# Designing a minibinder for an ArnR1-like winged helix-turn-helix protein

The target was an ArnR1-like winged helix-turn-helix domain-containing protein from Candidatus Lokiarchaeota.

Target sequence: MGNKFYTLMKKRGFSETLTVLNSFDNKEAVQARFFEKFEASDSYYNAYLRVKKSLLDTGLIKFKLNDANEKVIYLTEKGLKVLKKINEIEKLID

Starting binder: DIEKELKKLIEENKKLRDELKELKKNVKNYSLSDVEEYKSIMKSYFLILDSDDFDYDEDDPLVQYLFDINDDAISLLKEIEKEIKSQ

Backbone model:
Amino acid sequence: MGNKFYTLMKKRGFSETLTVLNSFDNKEAVQARFFEKFEASDSYYNAYLRVKKSLLDTGLIKFKLNDANEKVIYLTEKGLKVLKKINEIEKLID
Amino acid sequence: DIEKELKKLIEENKKLRDELKELKKNVKNYSLSDVEEYKSIMKSYFLILDSDDFDYDEDDPLVQYLFDINDDAISLLKEIEKEIKSQ
């Protein structure tokens, strides 16, 4: 499969990771809080891990440090646009 | 060597999964303390898999296999905990 996006879209954790990050006020979360919310939705840790490197490589998510020097996962502008397109497609198919 | 470490993790996680399958067959012989020991082991694998130094190719069939085995272990441990708590 030469299309990285198509391959990634097939993975269970792809849209779920973007969706969970989008649910935070600034579309960002300290990593510990991200996992708390990810688990509360009855998701599996590995669903995120299976897609983490691809989400970083495509620029859909990124890491940064906050003022307390904590690792923060955030949804990029590109990631938000991709998530909106996914949601639009899902509405059309439903 | 990432390939060497990957094969080692696969063998370790296969052993863990098989061990949990046997535990599930004999769940009455185990306690929540035993479950907590396995949770600690599962957390150690999460830390390895999430490490920036573990630079795997997500599309590698061996990586997919490792995650599948690790998922099986997680699922088994959850079922075991539920069964012990229901006793």

Every structure and binding outcome here came from computation, and nothing was measured in the laboratory.

## Round 1: L49F, F67L and D68Y

In the starting binder, Leu49 grazed the target's Asn46 and Leu49, Phe67 packed against its Asn46, Leu49 and Arg50, and Asp68 formed a salt bridge with its Arg50.

The triple mutant ranked lower, so the starting design remained the parent, the best design so far. Phe49 rested on target Leu49 and Leu67 kept the old ring's packing partners, but Tyr68 only brushed Arg50. The lost charge pair or the smaller side chain at 67 may have been responsible.

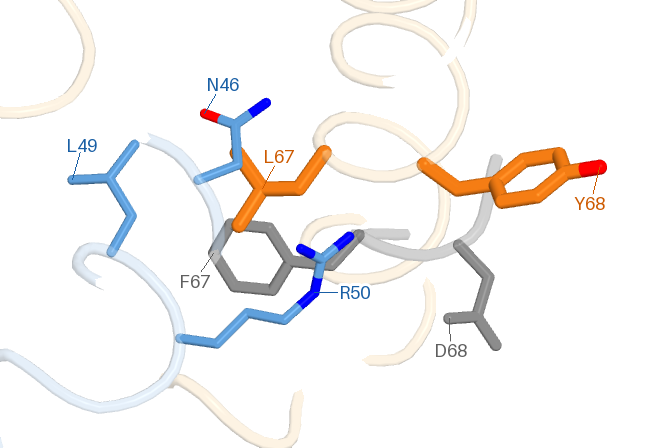
F67L and D68Y beside target Asn46, Leu49 and Arg50, with old side chains in gray, new ones in orange and target residues in blue. These views use one predicted model apiece and draw its polar contacts as dashes; the text goes by what most predictions agree on, which may be fewer bonds.

## Round 2: L49K, Y56E and F67P

Binder Leu49 and Phe67 were mutated again, along with loop residue Tyr56, which hydrogen-bonded to the backbone of target Leu49 and lay against Lys53.

Predicted binding was far weaker, with no reliable placement on the target. Proline probably disturbed helix 3 while removing an aromatic contact, though the two new charges could also have contributed.

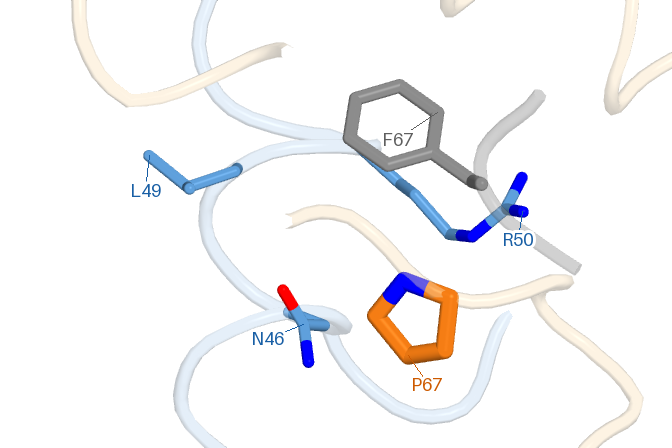
F67P with target Asn46, Leu49 and Arg50.

## Round 3: S75D

Ser75, on binder helix 3, had no consistent contact with the target.

The ranking was essentially unchanged, and the parent was kept. Asp75 packed against target Tyr44 and hydrogen-bonded to it, so a new contact did not by itself guarantee a gain.

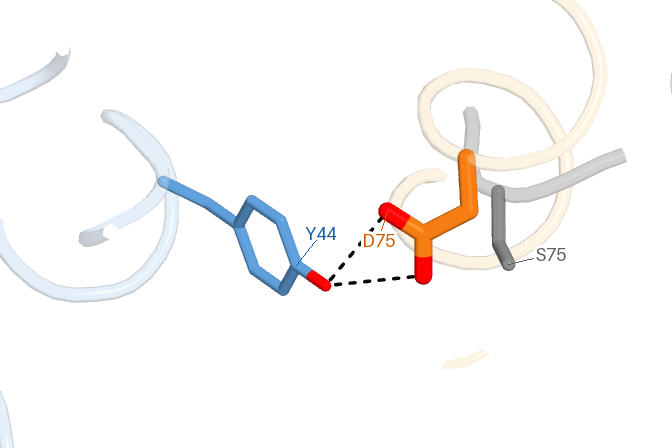
S75D with target Tyr44.

## Round 4: D71E

Binder Asp71 packed against and hydrogen-bonded to target Asn46, and formed a salt bridge with Arg50.

The mutant ranked level with the parent and was not adopted. Glu71 kept the salt bridge but let go of Asn46, while binder Asp52 paired with target Lys71. Preserving the negative charge seemed sufficient.

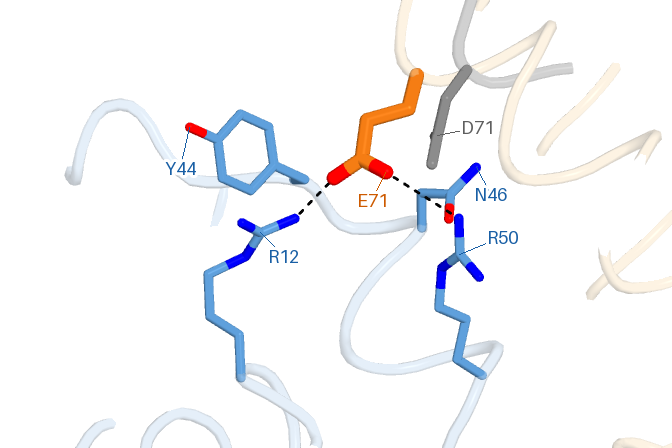
D71E with target Arg12, Tyr44, Asn46 and Arg50.

## Round 5: E58N

Glu58, in the binder's loop, packed against target Arg50, Val51 and Lys53, and hydrogen-bonded to Ser54 and the backbone from Lys52 to Ser54.

Predicted binding stayed about the same, leaving the parent in place. Asn58 bonded to Ser54 and the backbone of Arg50, Lys53 and Ser54, suggesting that hydrogen bonding mattered more here than charge.

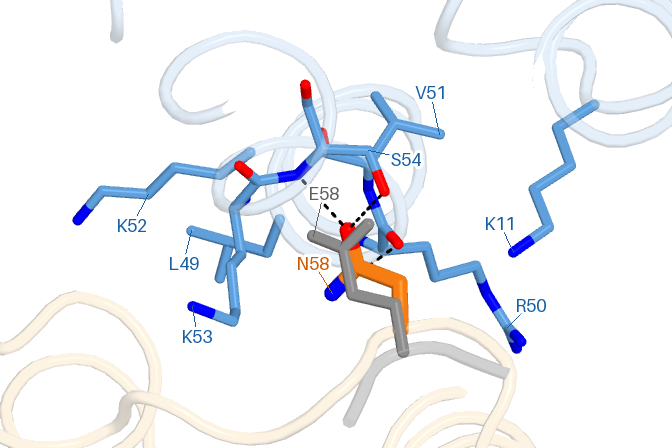
E58N with target Lys11 and Leu49 through Ser54.

## Round 6: F67S

This mutation changed only binder Phe67, whose ring lay across target Asn46, Leu49 and Arg50.

It ranked lower. Ser67 reached only Asn46, and neighboring Asp68 lost its salt bridge to target Arg50. Serine was probably too small to cover the leucine and the nonpolar stem of the arginine.

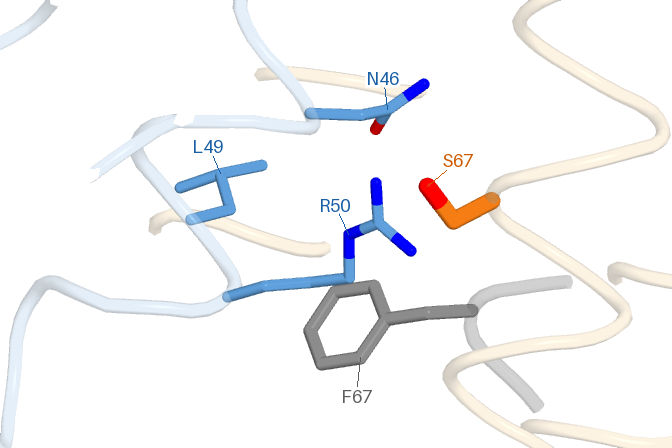
F67S with target Asn46, Leu49 and Arg50.

## Round 7: Q64E

Gln64, on binder helix 3, made only glancing contact with target Arg50.

The ranking hardly moved, and the parent stayed. Glu64 was just as peripheral, although binder Glu58 gained a salt bridge to target Lys11. An acid merely near the arginine apparently offered little.

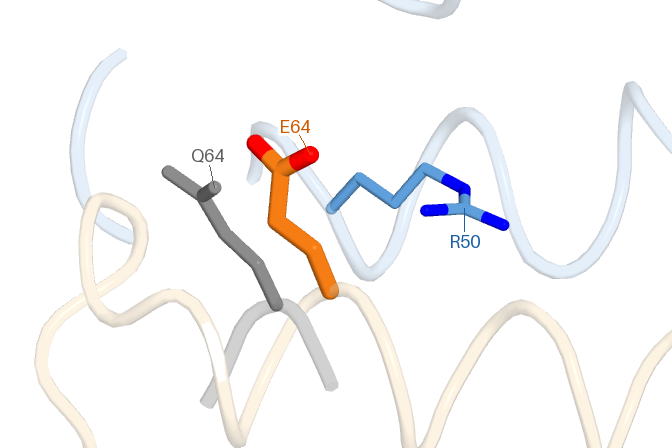
Q64E with target Arg50.

## Round 8: D68E, D71E and S75D

Binder Asp68 and Asp71 both paired with target Arg50, Asp71 also held Asn46, and Ser75 had no steady partner.

Predicted binding was stronger, and this design became the parent. Glu68 only skimmed Arg50, but Glu71 bridged target Arg12 and Arg50, hydrogen-bonded to Asn46 and packed on Tyr44. Asp75 also engaged Tyr44. D71E and S75D had each been neutral alone, so the mutations may have cooperated, but D68E was never tested separately.

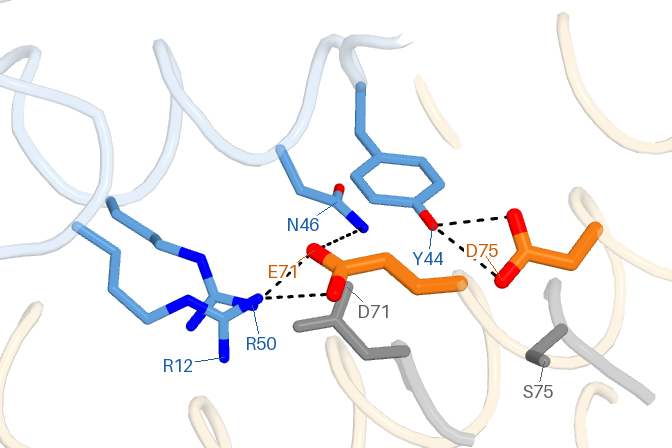
D71E and S75D with target Arg12, Tyr44, Asn46 and Arg50.

## Round 9: E71V

The parent's Glu71 paired with target Arg12 and Arg50 and contacted Tyr44 and Asn46.

The mutant ranked far lower and yielded no trustworthy complex. Short, branched and uncharged, valine could supply neither the salt bridges nor the hydrogen bond, which likely explained the drop.

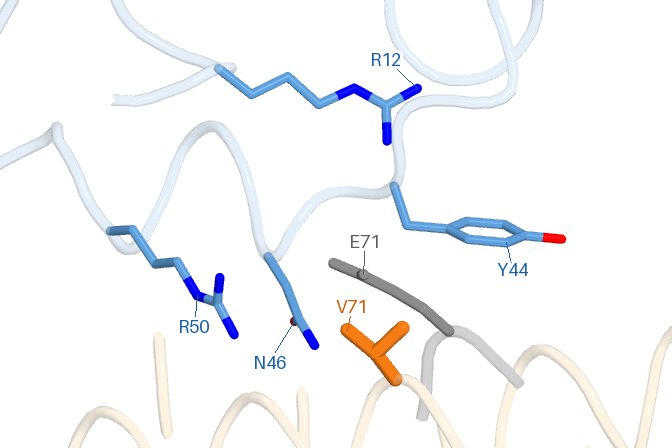
E71V with target Arg12, Tyr44, Asn46 and Arg50.

## Round 10: Y45D, F67M and I74V

Binder Tyr45 had no steady target contact, Phe67 covered target Asn46, Leu49 and Arg50, and Ile74 leaned on target Tyr44.

Predicted binding became much weaker, and the binder's position was uncertain. Packing may have suffered at 67 and 74, or Asp45 may have destabilized helix 2. These effects could not be separated.

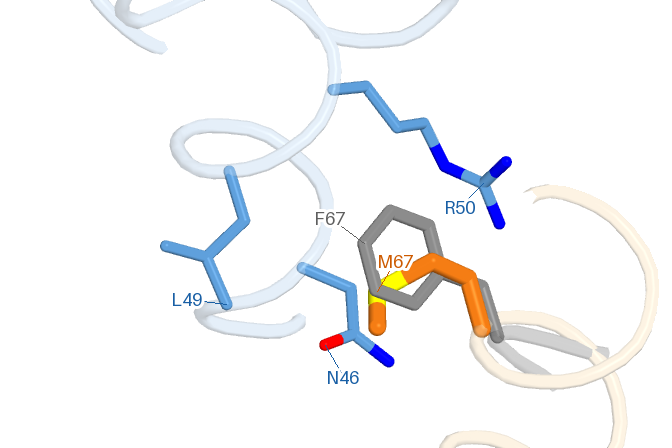
F67M, overlaid on the parent's pose, with target Asn46, Leu49 and Arg50.

## Round 11: K78L

Lys78, on binder helix 3, hydrogen-bonded to the backbone of target Ser41.

This variant fell far below the parent, with no dependable binding mode. Leucine's side chain cannot donate a hydrogen bond, which may have mattered beside this polar loop, though that contact hardly explained so large a loss.

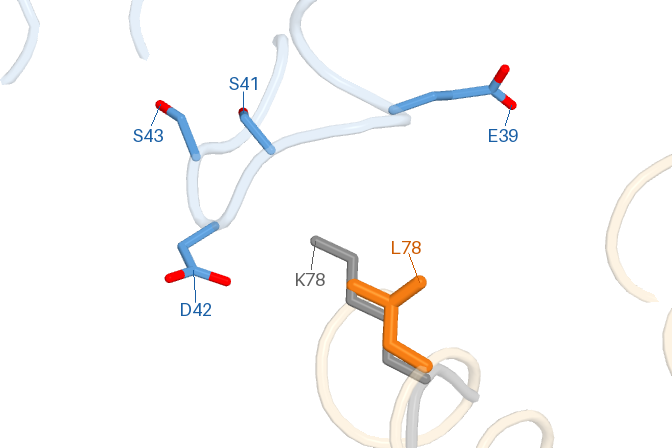
K78L, overlaid on the parent's pose, with target Glu39, Ser41, Asp42 and Ser43.

## Round 12: Y56R, E58K and I74K

Binder Tyr56 bonded to the backbone of target Leu49, Glu58 paired with Lys11 and gripped Arg50 through Ser54, and Ile74 packed on Tyr44.

The design ranked much lower and could not be placed with confidence. Adding positive charge against a surface rich in lysine and arginine plausibly caused repulsion, but no mutation could be singled out.

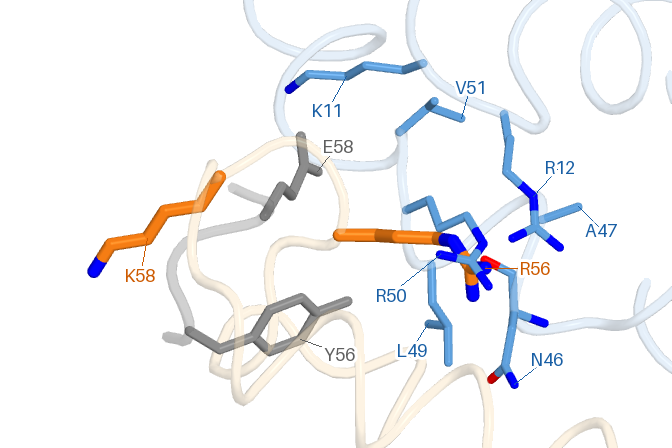
E58K and Y56R, overlaid on the parent's pose, with target residues including Lys11, Arg12, Leu49 and Arg50.

## Round 13: F67Y

Here a hydroxyl was added to binder Phe67, the ring against target Asn46, Leu49 and Arg50.

Predicted binding was far weaker, and no convincing complex emerged. The site may have lacked room or a bonding partner for the hydroxyl. Together with F67S, this suggested a need for a ring that was both large and nonpolar.

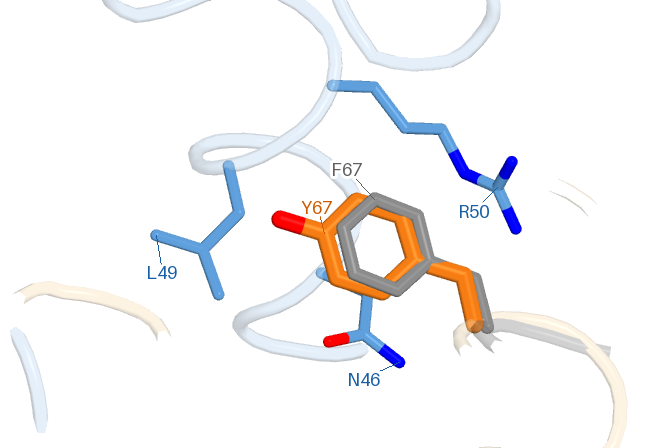
F67Y, overlaid on the parent's pose, with target Asn46, Leu49 and Arg50.

## Round 14: N70Q

Asn70, on binder helix 3, hydrogen-bonded to target Asn46.

The mutant ranked higher and became the parent. Gln70 itself only grazed Asn46, while binder Phe46 gained packing on target Tyr44, Phe67 made a backbone hydrogen bond with Asn46, and Glu71 shifted from Tyr44 to Ser43. These rearrangements did not clearly account for the gain.

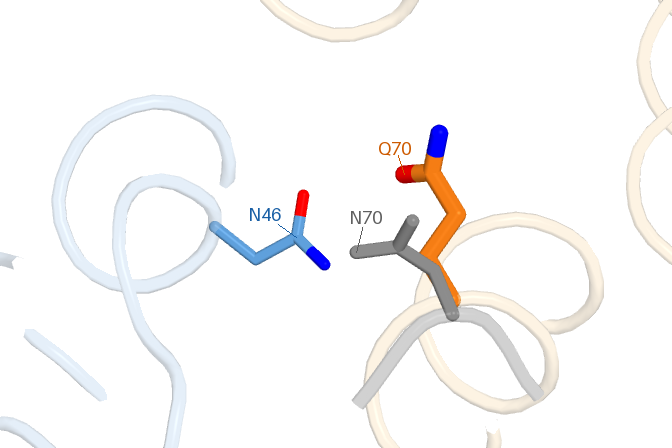
N70Q with target Asn46.

## Round 15: F46N

Phe46, on binder helix 2, packed against target Phe35, Tyr44, Tyr45 and Asn46.

Predicted binding was weaker. The new asparagine still touched target Phe35 and Tyr45, plus Leu49, but a small polar amide probably covered this aromatic patch less well than a phenyl ring.

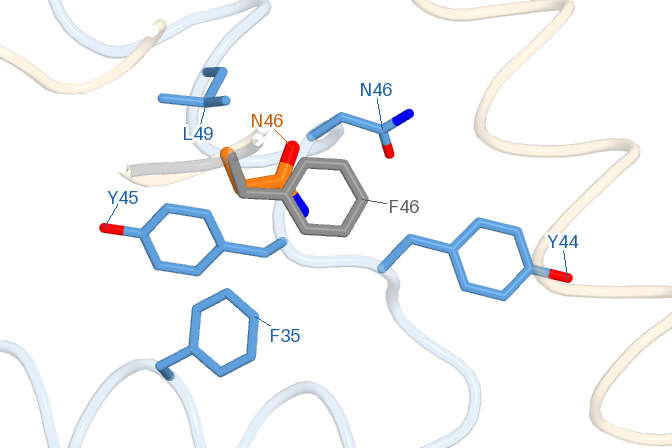
F46N with target Phe35, Tyr44, Tyr45, Asn46 and Leu49.

## Round 16: E71Y

In this parent, Glu71 bridged target Arg12 and Arg50 and packed against Ser43 and Asn46.

The mutant ranked lower. Tyr71 packed on target Arg12, Tyr44, Asn46 and Ala47 but formed no salt bridges. Its broad surface may have recovered some of what valine could not, yet only acids had served well here.

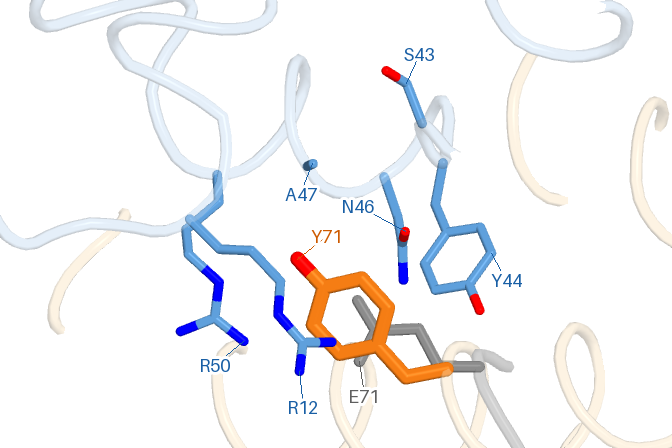
E71Y with target Arg12, Ser43, Tyr44, Asn46, Ala47 and Arg50.

## Round 17: K43W, L49I and K78R

Binder Lys43 rested on target Phe35, binder Leu49 touched target Leu49, and Lys78 bonded to the backbone of target Ser41.

Predicted binding was stronger, and all three mutations were carried forward. Trp43 spread across target Gln31, Ala32 and Phe35, while Ile49 kept the leucine contact. Arg78 formed a salt bridge with target Glu39 and hydrogen-bonded to the backbone of Asp42 and Ser43. Both the wider ring and arginine's multiple donors plausibly helped, but neither was tested alone.

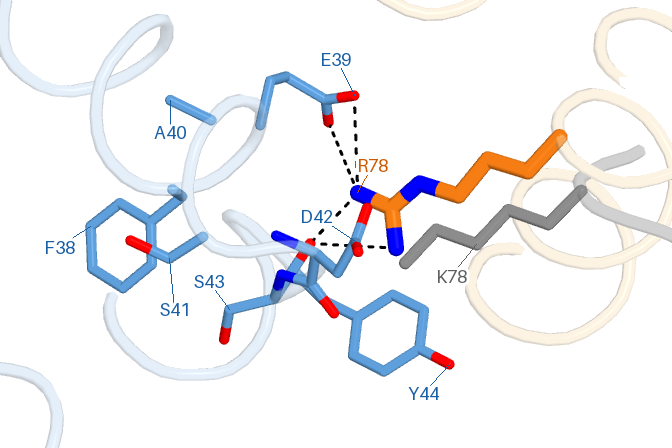
K78R with target Phe38 through Tyr44.

## Round 18: Y56Q, D59P and Q70M

Binder Tyr56 packed on target Leu49 and bonded to its backbone, Asp59 paired with target Lys11, and Gln70 now hydrogen-bonded to target Asn46.

The variant ranked far lower and was dropped. Gln56, Pro59 and Met70 merely brushed target Lys53, Arg50 and Asn46, respectively. Binder Glu58 also lost its hold on Lys11, Val51 and the Lys52 backbone, suggesting that the loop's polar network had partly unraveled.

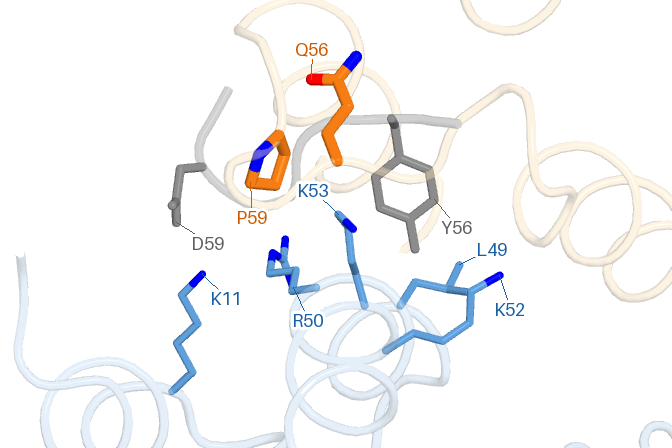
Y56Q and D59P with target Lys11, Leu49, Arg50, Lys52 and Lys53.

## The best design

The round 17 design was the best overall, ranking far above the start with a confidently predicted interface. It carried K43W, L49I, D68E, N70Q, D71E, S75D and K78R.

Final sequence: DIEKELKKLIEENKKLRDELKELKKNVKNYSLSDVEEYKSIMWSYFLIIDSDDFDYDEDDPLVQYLFEIQEDAIDLLREIEKEIKSQ

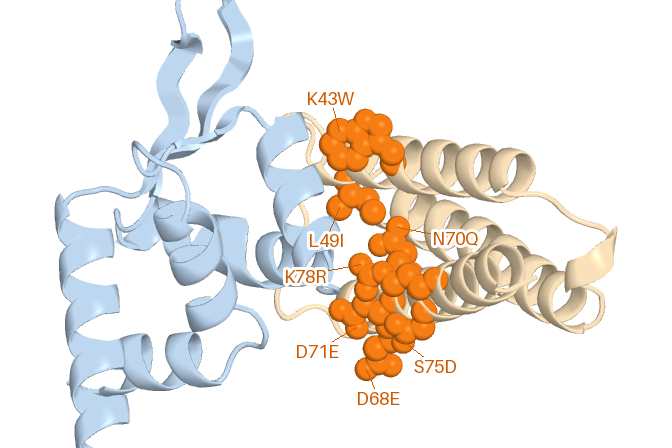
The final complex, with the target in pale blue, the binder in pale orange and side chains that differ from the start as orange spheres.

## What this target wants from a binder

The predictions favored nonpolar rings at two binder positions: Phe46 against target Phe35, Tyr45 and Leu49, and Phe67 across target Asn46, Leu49 and Arg50. Trp43, Ile49 and Ile74 extended the packing, though their individual contributions were not isolated.

Around these, the predictions favored polar partners matched to the target. An acid at binder position 71 faced Arg12 and Arg50, and Asp50, Asp52 and Asp59 met target Lys52, Lys71 and Lys11. Binder Tyr56 and a hydrogen-bonding residue at 58, glutamate or asparagine, held the target's backbone. Glutamine was preferred to asparagine at 70, beside target Asn46, and Asp75 engaged target Tyr44. Position 78 suited a long, positive hydrogen-bond donor near the target's acidic Glu39 and Asp42.

The predictions disfavored asparagine at binder position 46, every tested replacement of Phe67, uncharged residues at 71 and leucine at 78. Combinations that introduced proline or put positive charge into the binder's loop also fared poorly.